Interviewer: The target is a ParA family protein from Gammaproteobacteria.

Target sequence: MCVSATVCSKGGVGKTTSTANLGGLLADAGFRVLLIDLDSQPTLSSYYELSQPAPGGVYELLATDLVDLDQIISKTAIPNLDIVVSNDYRNQLQQLLLNAPNGRFRLIGLLDRFSDRYDAILKRI

Starting minibinder sequence: SIIKELVKRMLNYMKEFLADENPLEEIGPESEKMARFVEFTHEQAKKVFSEAKSLFDSGKYEEAYKILLSFFEKIREKMRQ

Predicted complex (target, then binder):
Amino acid sequence: MCVSATVCSKGGVGKTTSTANLGGLLADAGFRVLLIDLDSQPTLSSYYELSQPAPGGVYELLATDLVDLDQIISKTAIPNLDIVVSNDYRNQLQQLLLNAPNGRFRLIGLLDRFSDRYDAILKRI
Amino acid sequence: SIIKELVKRMLNYMKEFLADENPLEEIGPESEKMARFVEFTHEQAKKVFSEAKSLFDSGKYEEAYKILLSFFEKIREKMRQ
Repeated sequence: MCVSATVCSKGGVGKTTSTANLGGLLADAGFRVLLIDLDSQPTLSSYYELSQPAPGGVYELLATDLVDLDQIISKTAIPNLDIVVSNDYRNQLQQLLLNAPNGRFRLIGLLDRFSDRYDAILKRI
Repeated sequence: SIIKELVKRMLNYMKEFLADENPLEEIGPESEKMARFVEFTHEQAKKVFSEAKSLFDSGKYEEAYKILLSFFEKIREKMRQ
């Protein structure tokens, strides 16, 4: 069974460390963990060294309808801990999500694709 | 040693996790189960961190590891509920 949470900072960047450390604890406990960095500032994405960086990230996850998950999920150097990195360097996702009729719900519809592969999904906004 | 490095990493995550006094403040409404899990994890980490850290600092890495394994088993059991 897969559980998920969205972590929002009320003041900005202060909670990236909390998301990363909860993810690391769960991974060390033996759970398969996916981090999704939806923050335009890629601080969560820089927290862990990547052992297998993917060519894509959160932009491809949200901007396309049929994404190959293996092209957007990077493996961190921590066992059991993977990440969809923040790669919206042109800051286009905000506008895309605001203009699309189902933009804010697109991620929810994609979580079913992750649920077979991960025990926990932590989203940083 | 491998055990020393594992325990050091686990203690560092736990230390940083405990530094967040309000871990539930920013968890969204998607899962009440996750909110209860985070609260439980924070409570359990508080109970074990000082002893595990003290054992680690004393060079008793296997004893520290046993405490951390017990903590992780409680976390796994809670997630399954």

Designer: All structures and binding effects here are computed predictions that experiments would have to confirm.

Interviewer: What does K33Q/M79L do to the binder?

Designer: Predicted binding is unchanged, so the start remains the working design. In helix 3, Leu79 rests on the target's Val3 and Phe31 as methionine does, a swap of one nonpolar side chain for another. In helix 2, Gln33 only grazes target Val3, where lysine packs.

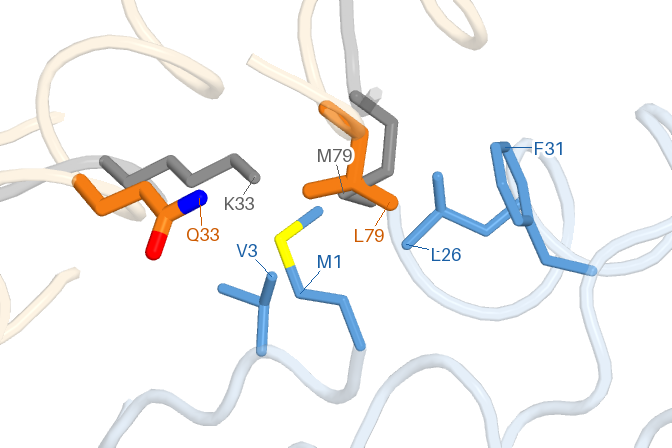
K33Q/M79L near target Met1, Val3 and Phe31, with old side chains gray, new ones orange and target residues blue. Throughout, dashed lines are the polar contacts of just the one model drawn; only those that persist from model to model count as bonds in the text.

Interviewer: And E16S/E30H?

Designer: Predicted binding is greatly reduced. In the working design, Glu16 of helix 1 skims target Asn21, and loop residue Glu30 hydrogen-bonds to target Thr6. The mutant cannot be placed reliably, and neither replacement can be blamed alone.

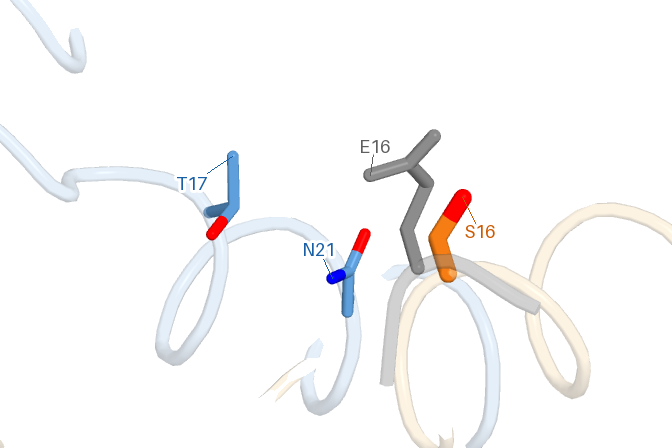
E16S beside target Thr17 and Asn21.

Interviewer: How does F17M/E30M fare?

Designer: It also has sharply reduced predicted binding. It removes the helix 1 ring lying against target Leu25 and puts a long nonpolar chain beside target Thr6. Either could fit poorly, but there is no dependable pose to tell us.

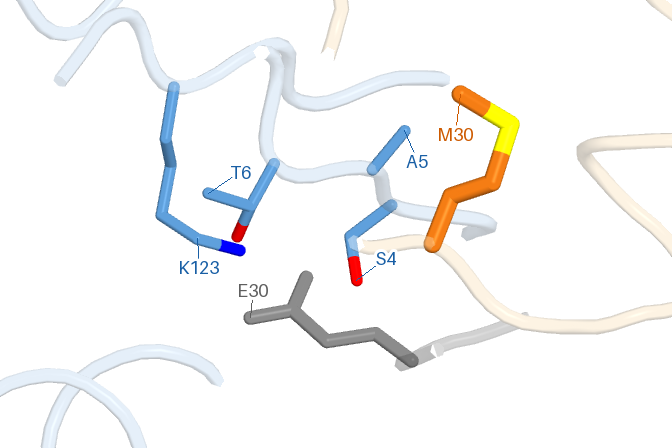
E30M laid onto the working design's pose, near target Ser4, Thr6 and Lys123.

Interviewer: What about R76Y alone?

Designer: That leaves predicted binding greatly reduced and the pose uncertain. Arg76, in binder helix 3, hydrogen-bonds to the backbone of target Ala29 and leans on target Phe31. A rigid tyrosine ring probably cannot reproduce that pairing of flexible stalk and polar tip.

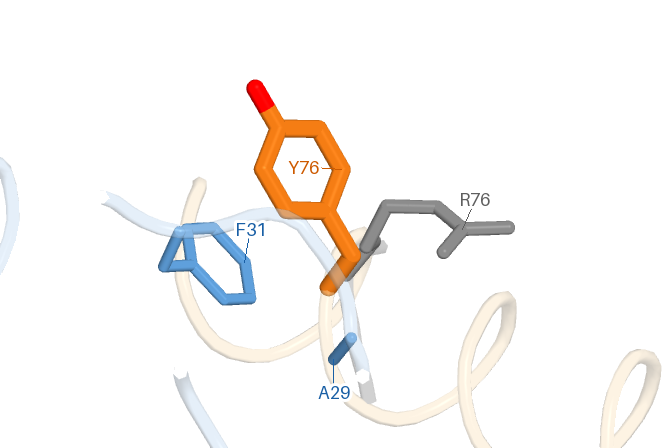
R76Y laid onto the working design's pose, beside target Ala29 and Phe31.

Interviewer: What happens with S31N?

Designer: Predicted binding stays about the same. The binder's loop residue goes from brushing target Ser4 to packing against target Ala5, while hydrogen bonds from binder Gly28 and Glu30 to target Thr6 disappear. Gains and losses may cancel.

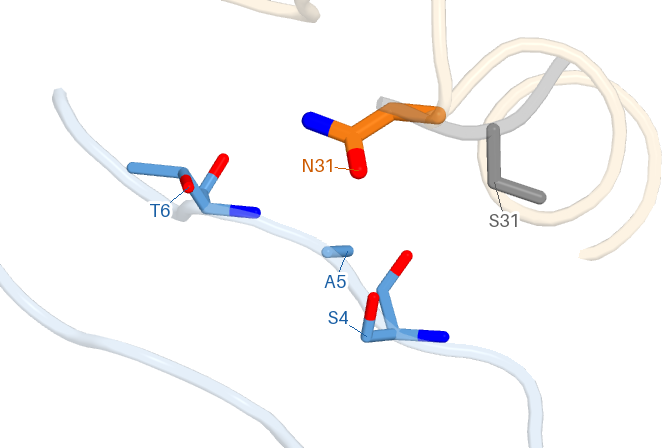
S31N with target Ser4, Ala5 and Thr6.

Interviewer: And D20S/S31H?

Designer: Again, predicted binding is unchanged. Binder His31 hydrogen-bonds to target Ser4 and Thr6, but loop position 20 loses its bond to target Ser18, and binder Glu30 its bond to Thr6. This looks like an even trade.

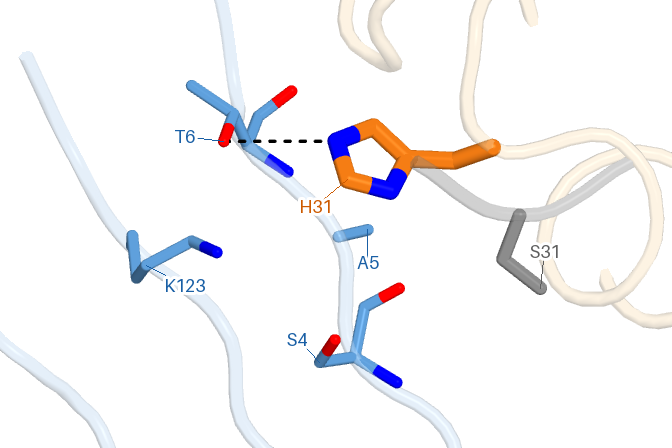
S31H among target Ser4, Ala5, Thr6 and Lys123.

Interviewer: What does E25D do?

Designer: It leaves predicted binding essentially unchanged. The binder's loop glutamate hardly reaches target Lys10 and Lys15, and the shorter aspartate makes no lasting contact, so there seems little to lose.

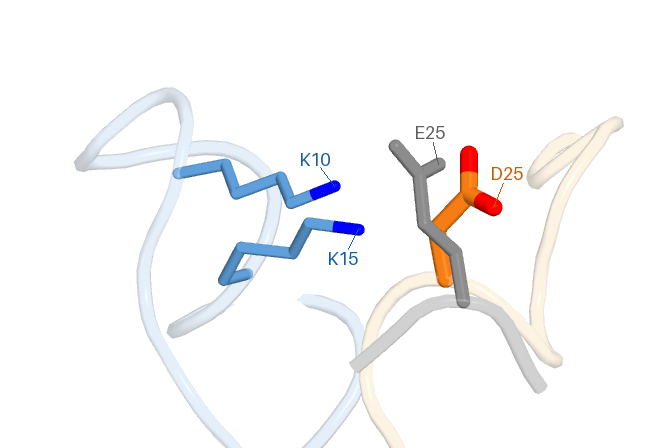
E25D near target Lys10 and Lys15.

Interviewer: How about Y13I/F37A?

Designer: Predicted binding is severely reduced, with no trustworthy pose. Tyr13 of binder helix 1 normally covers target Gly24 and Leu25, and Phe37 of helix 2 meets target Leu26. Smaller side chains may cover that target helix poorly, though the two effects cannot be separated.

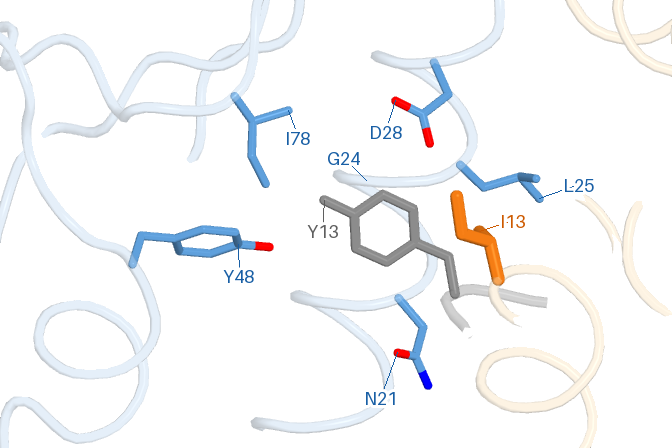
Y13I with target Asn21, Gly24, Leu25, Asp28 and Tyr48.

Interviewer: And E26M/R76L?

Designer: Predicted binding is much reduced here too. The binder's loop residue Glu26 hydrogen-bonds to the target backbone at Cys8 and Lys10 and lies against target Lys15. Methionine lacks its polar end, and leucine cannot make arginine's bond to target Ala29. Either loss could matter; the mutant's placement is unresolved.

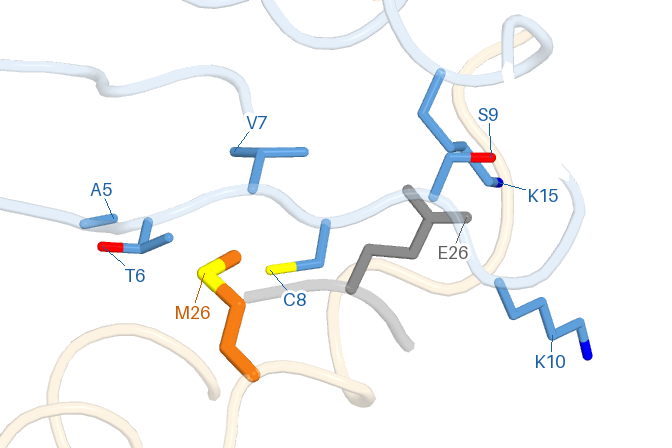
E26M laid onto the working design's pose, near target Cys8, Ser9, Lys10 and Lys15.

Interviewer: What comes of E16N/E25N?

Designer: Predicted binding is improved, and this becomes the working design. Binder Asn16 packs against and hydrogen-bonds to target Asn21, which glutamate only skims, while binder Asn25 remains peripheral. The pairing of two amides is a plausible cause, but both replacements arrive together and other contacts shift.

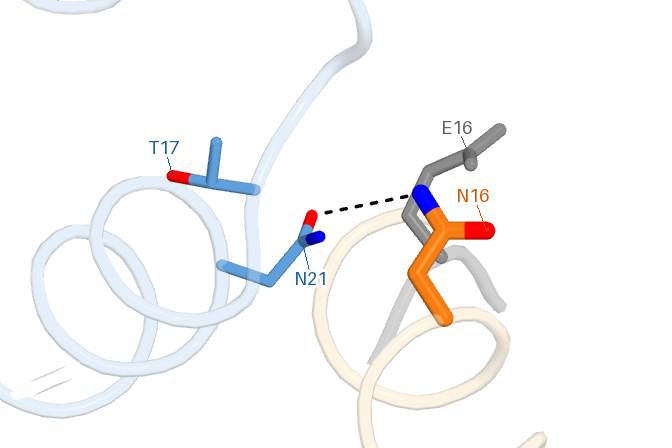
E16N beside target Thr17 and Asn21.

Interviewer: What about N25D/F37I on top of that?

Designer: This mutant has improved predicted binding, and both replacements carry forward. Neither new side chain holds a target contact, and Phe37's packing against target Leu26 and Phe31 is gone, so local contacts don't explain it. The binder may settle differently: its Tyr13 gains hydrogen bonds to target Gly24 and Asp28, and its Ser31 to target Thr6.

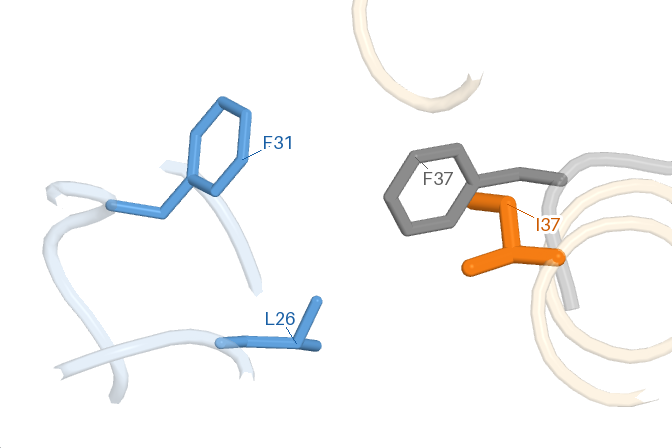
F37I near target Leu26 and Phe31.

Interviewer: And M10N?

Designer: Predicted binding is greatly improved, making this the working design. Met10, in binder helix 1, has by now lost steady contact with the target, whereas Asn10 packs against and hydrogen-bonds to target Asp28. Binder Tyr13 trades its hydrogen bonds for packing against target Tyr48. A more compact residue may let the helix seat better.

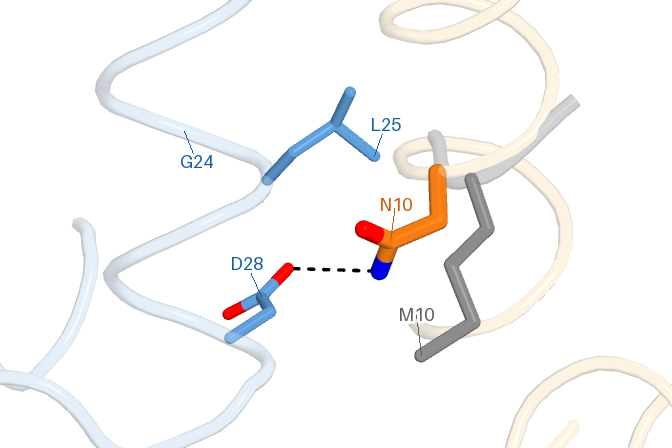
M10N beside target Gly24, Leu25 and Asp28.

Interviewer: What does N10I do at the same position?

Designer: Predicted binding is unchanged, and the binder keeps Asn10. Isoleucine still rests on target Asp28 without the hydrogen bond, suggesting that fit matters more here than the bond itself.

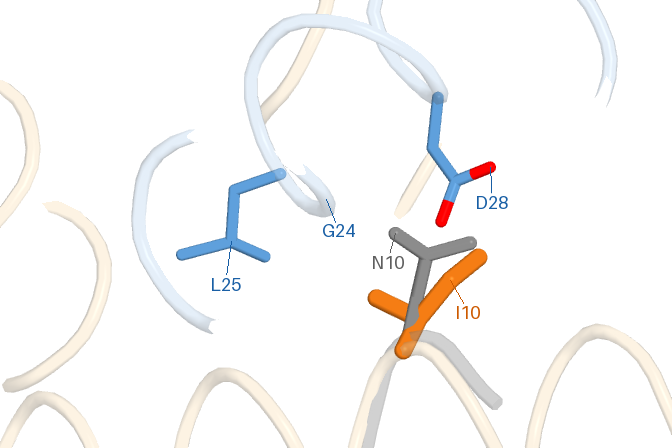
N10I beside target Gly24, Leu25 and Asp28.

Interviewer: How does F17V/I75R fare?

Designer: It gives strongly reduced predicted binding and no reliable pose. Binder Phe17 sits against target Leu22 and Leu25, while Ile75 of binder helix 3 lies at the edge of target Leu26 and Phe31. Shrinking the first or charging the second could each disturb this nonpolar patch.

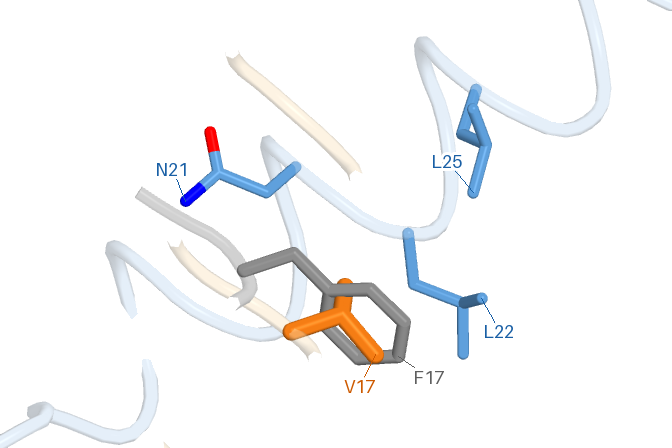
F17V with target Asn21, Leu22 and Leu25.

Interviewer: And G28S/M79F?

Designer: Predicted binding holds level, so the working design stays. Ser28, in the binder's strand, retains the bond to target Thr6, which involves only backbone atoms. Binder Phe79 covers target Val3 and Phe31 much as methionine does.

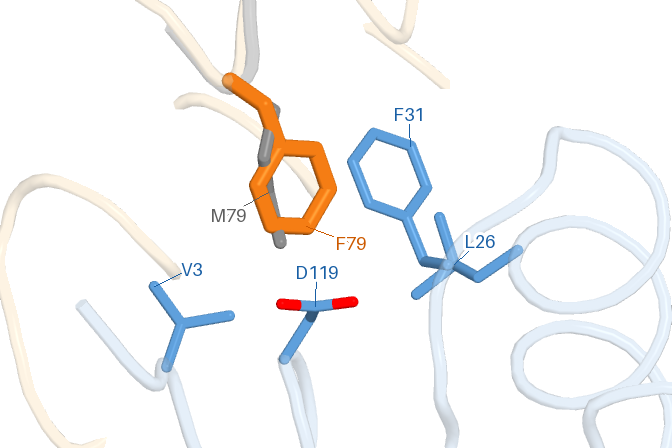
M79F among target Val3, Leu26, Phe31 and Asp119.

Interviewer: What about P29S/K33R?

Designer: There is no real change in predicted binding. Binder position 29 has little contact either way, and Arg33 meets target Cys2 instead of Met1 and Val3. A new salt bridge from binder Asp25 to target Lys15 may help offset the lost backbone bond to target Thr6.

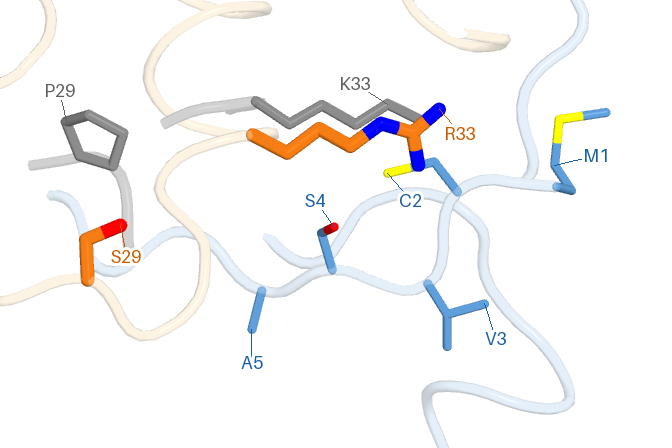
P29S/K33R along target Met1 through Ala5.

Interviewer: What happens with E30G?

Designer: Predicted binding is unchanged, and the replacement is not kept. Binder Glu30 hydrogen-bonds to target Ser4 and Thr6 and forms a salt bridge with target Lys123, while glycine makes no stable contact. Those interactions appear dispensable, or are offset as binder Asp20 regains target Ser18. The earlier position 30 mutants may therefore reflect awkward bulk or their accompanying replacements.

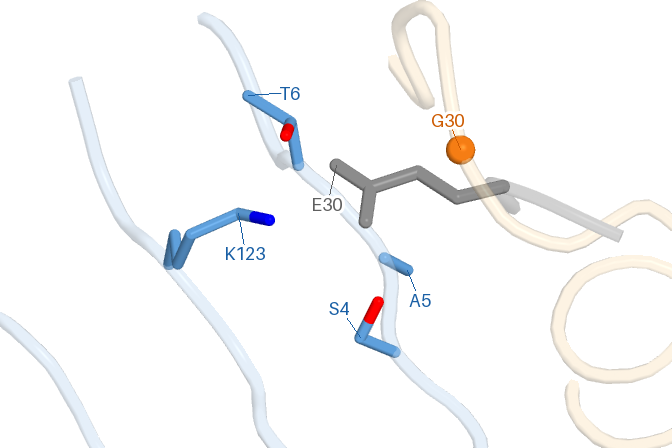
E30G near target Ser4, Ala5, Thr6 and Lys123.

Interviewer: Which design ranks best overall?

Designer: The one carrying M10N/E16N/E25D/F37I, with a confidently modelled interface and greatly improved predicted binding over the start.

Its sequence: SIIKELVKRNLNYMKNFLADENPLDEIGPESEKMARIVEFTHEQAKKVFSEAKSLFDSGKYEEAYKILLSFFEKIREKMRQ

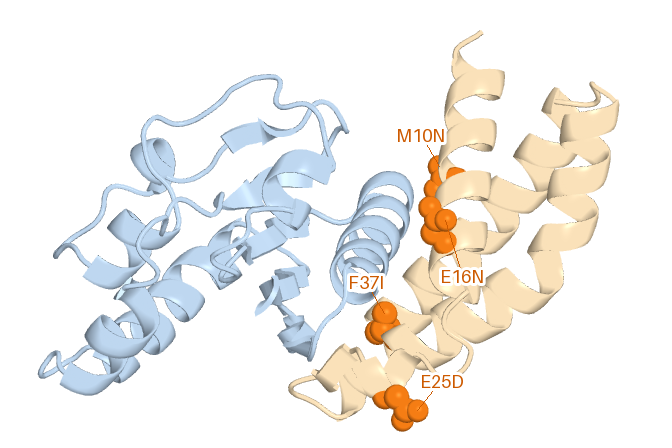
The whole final complex, target pale blue and binder pale orange, with side chains that differ from the start as orange spheres.

Interviewer: So what does this target want from a binder?

Designer: The predictions favor a binder helix 1 fitted closely to the target helix around Asn21 to Asp28. That means Arg9 and a compact asparagine or isoleucine at position 10 facing target Asp28, Asn16 facing target Asn21, and aromatic Tyr13 and Phe17 over target Leu25.

In helix 3, they favor Arg76 reaching the backbone of target Ala29, and methionine, leucine or phenylalanine at position 79 against target Val3 and Phe31. Binder positions 28 to 31 follow a target strand and tolerate several replacements, while positions 25 and 37 need no direct contact.

They argue against replacing Arg76, most clearly with tyrosine. With less certainty, because the replacements come in pairs, they also disfavor removing the binder's rings at 13 and 17, or putting methionine at 26, histidine or methionine at 30, or arginine at 75.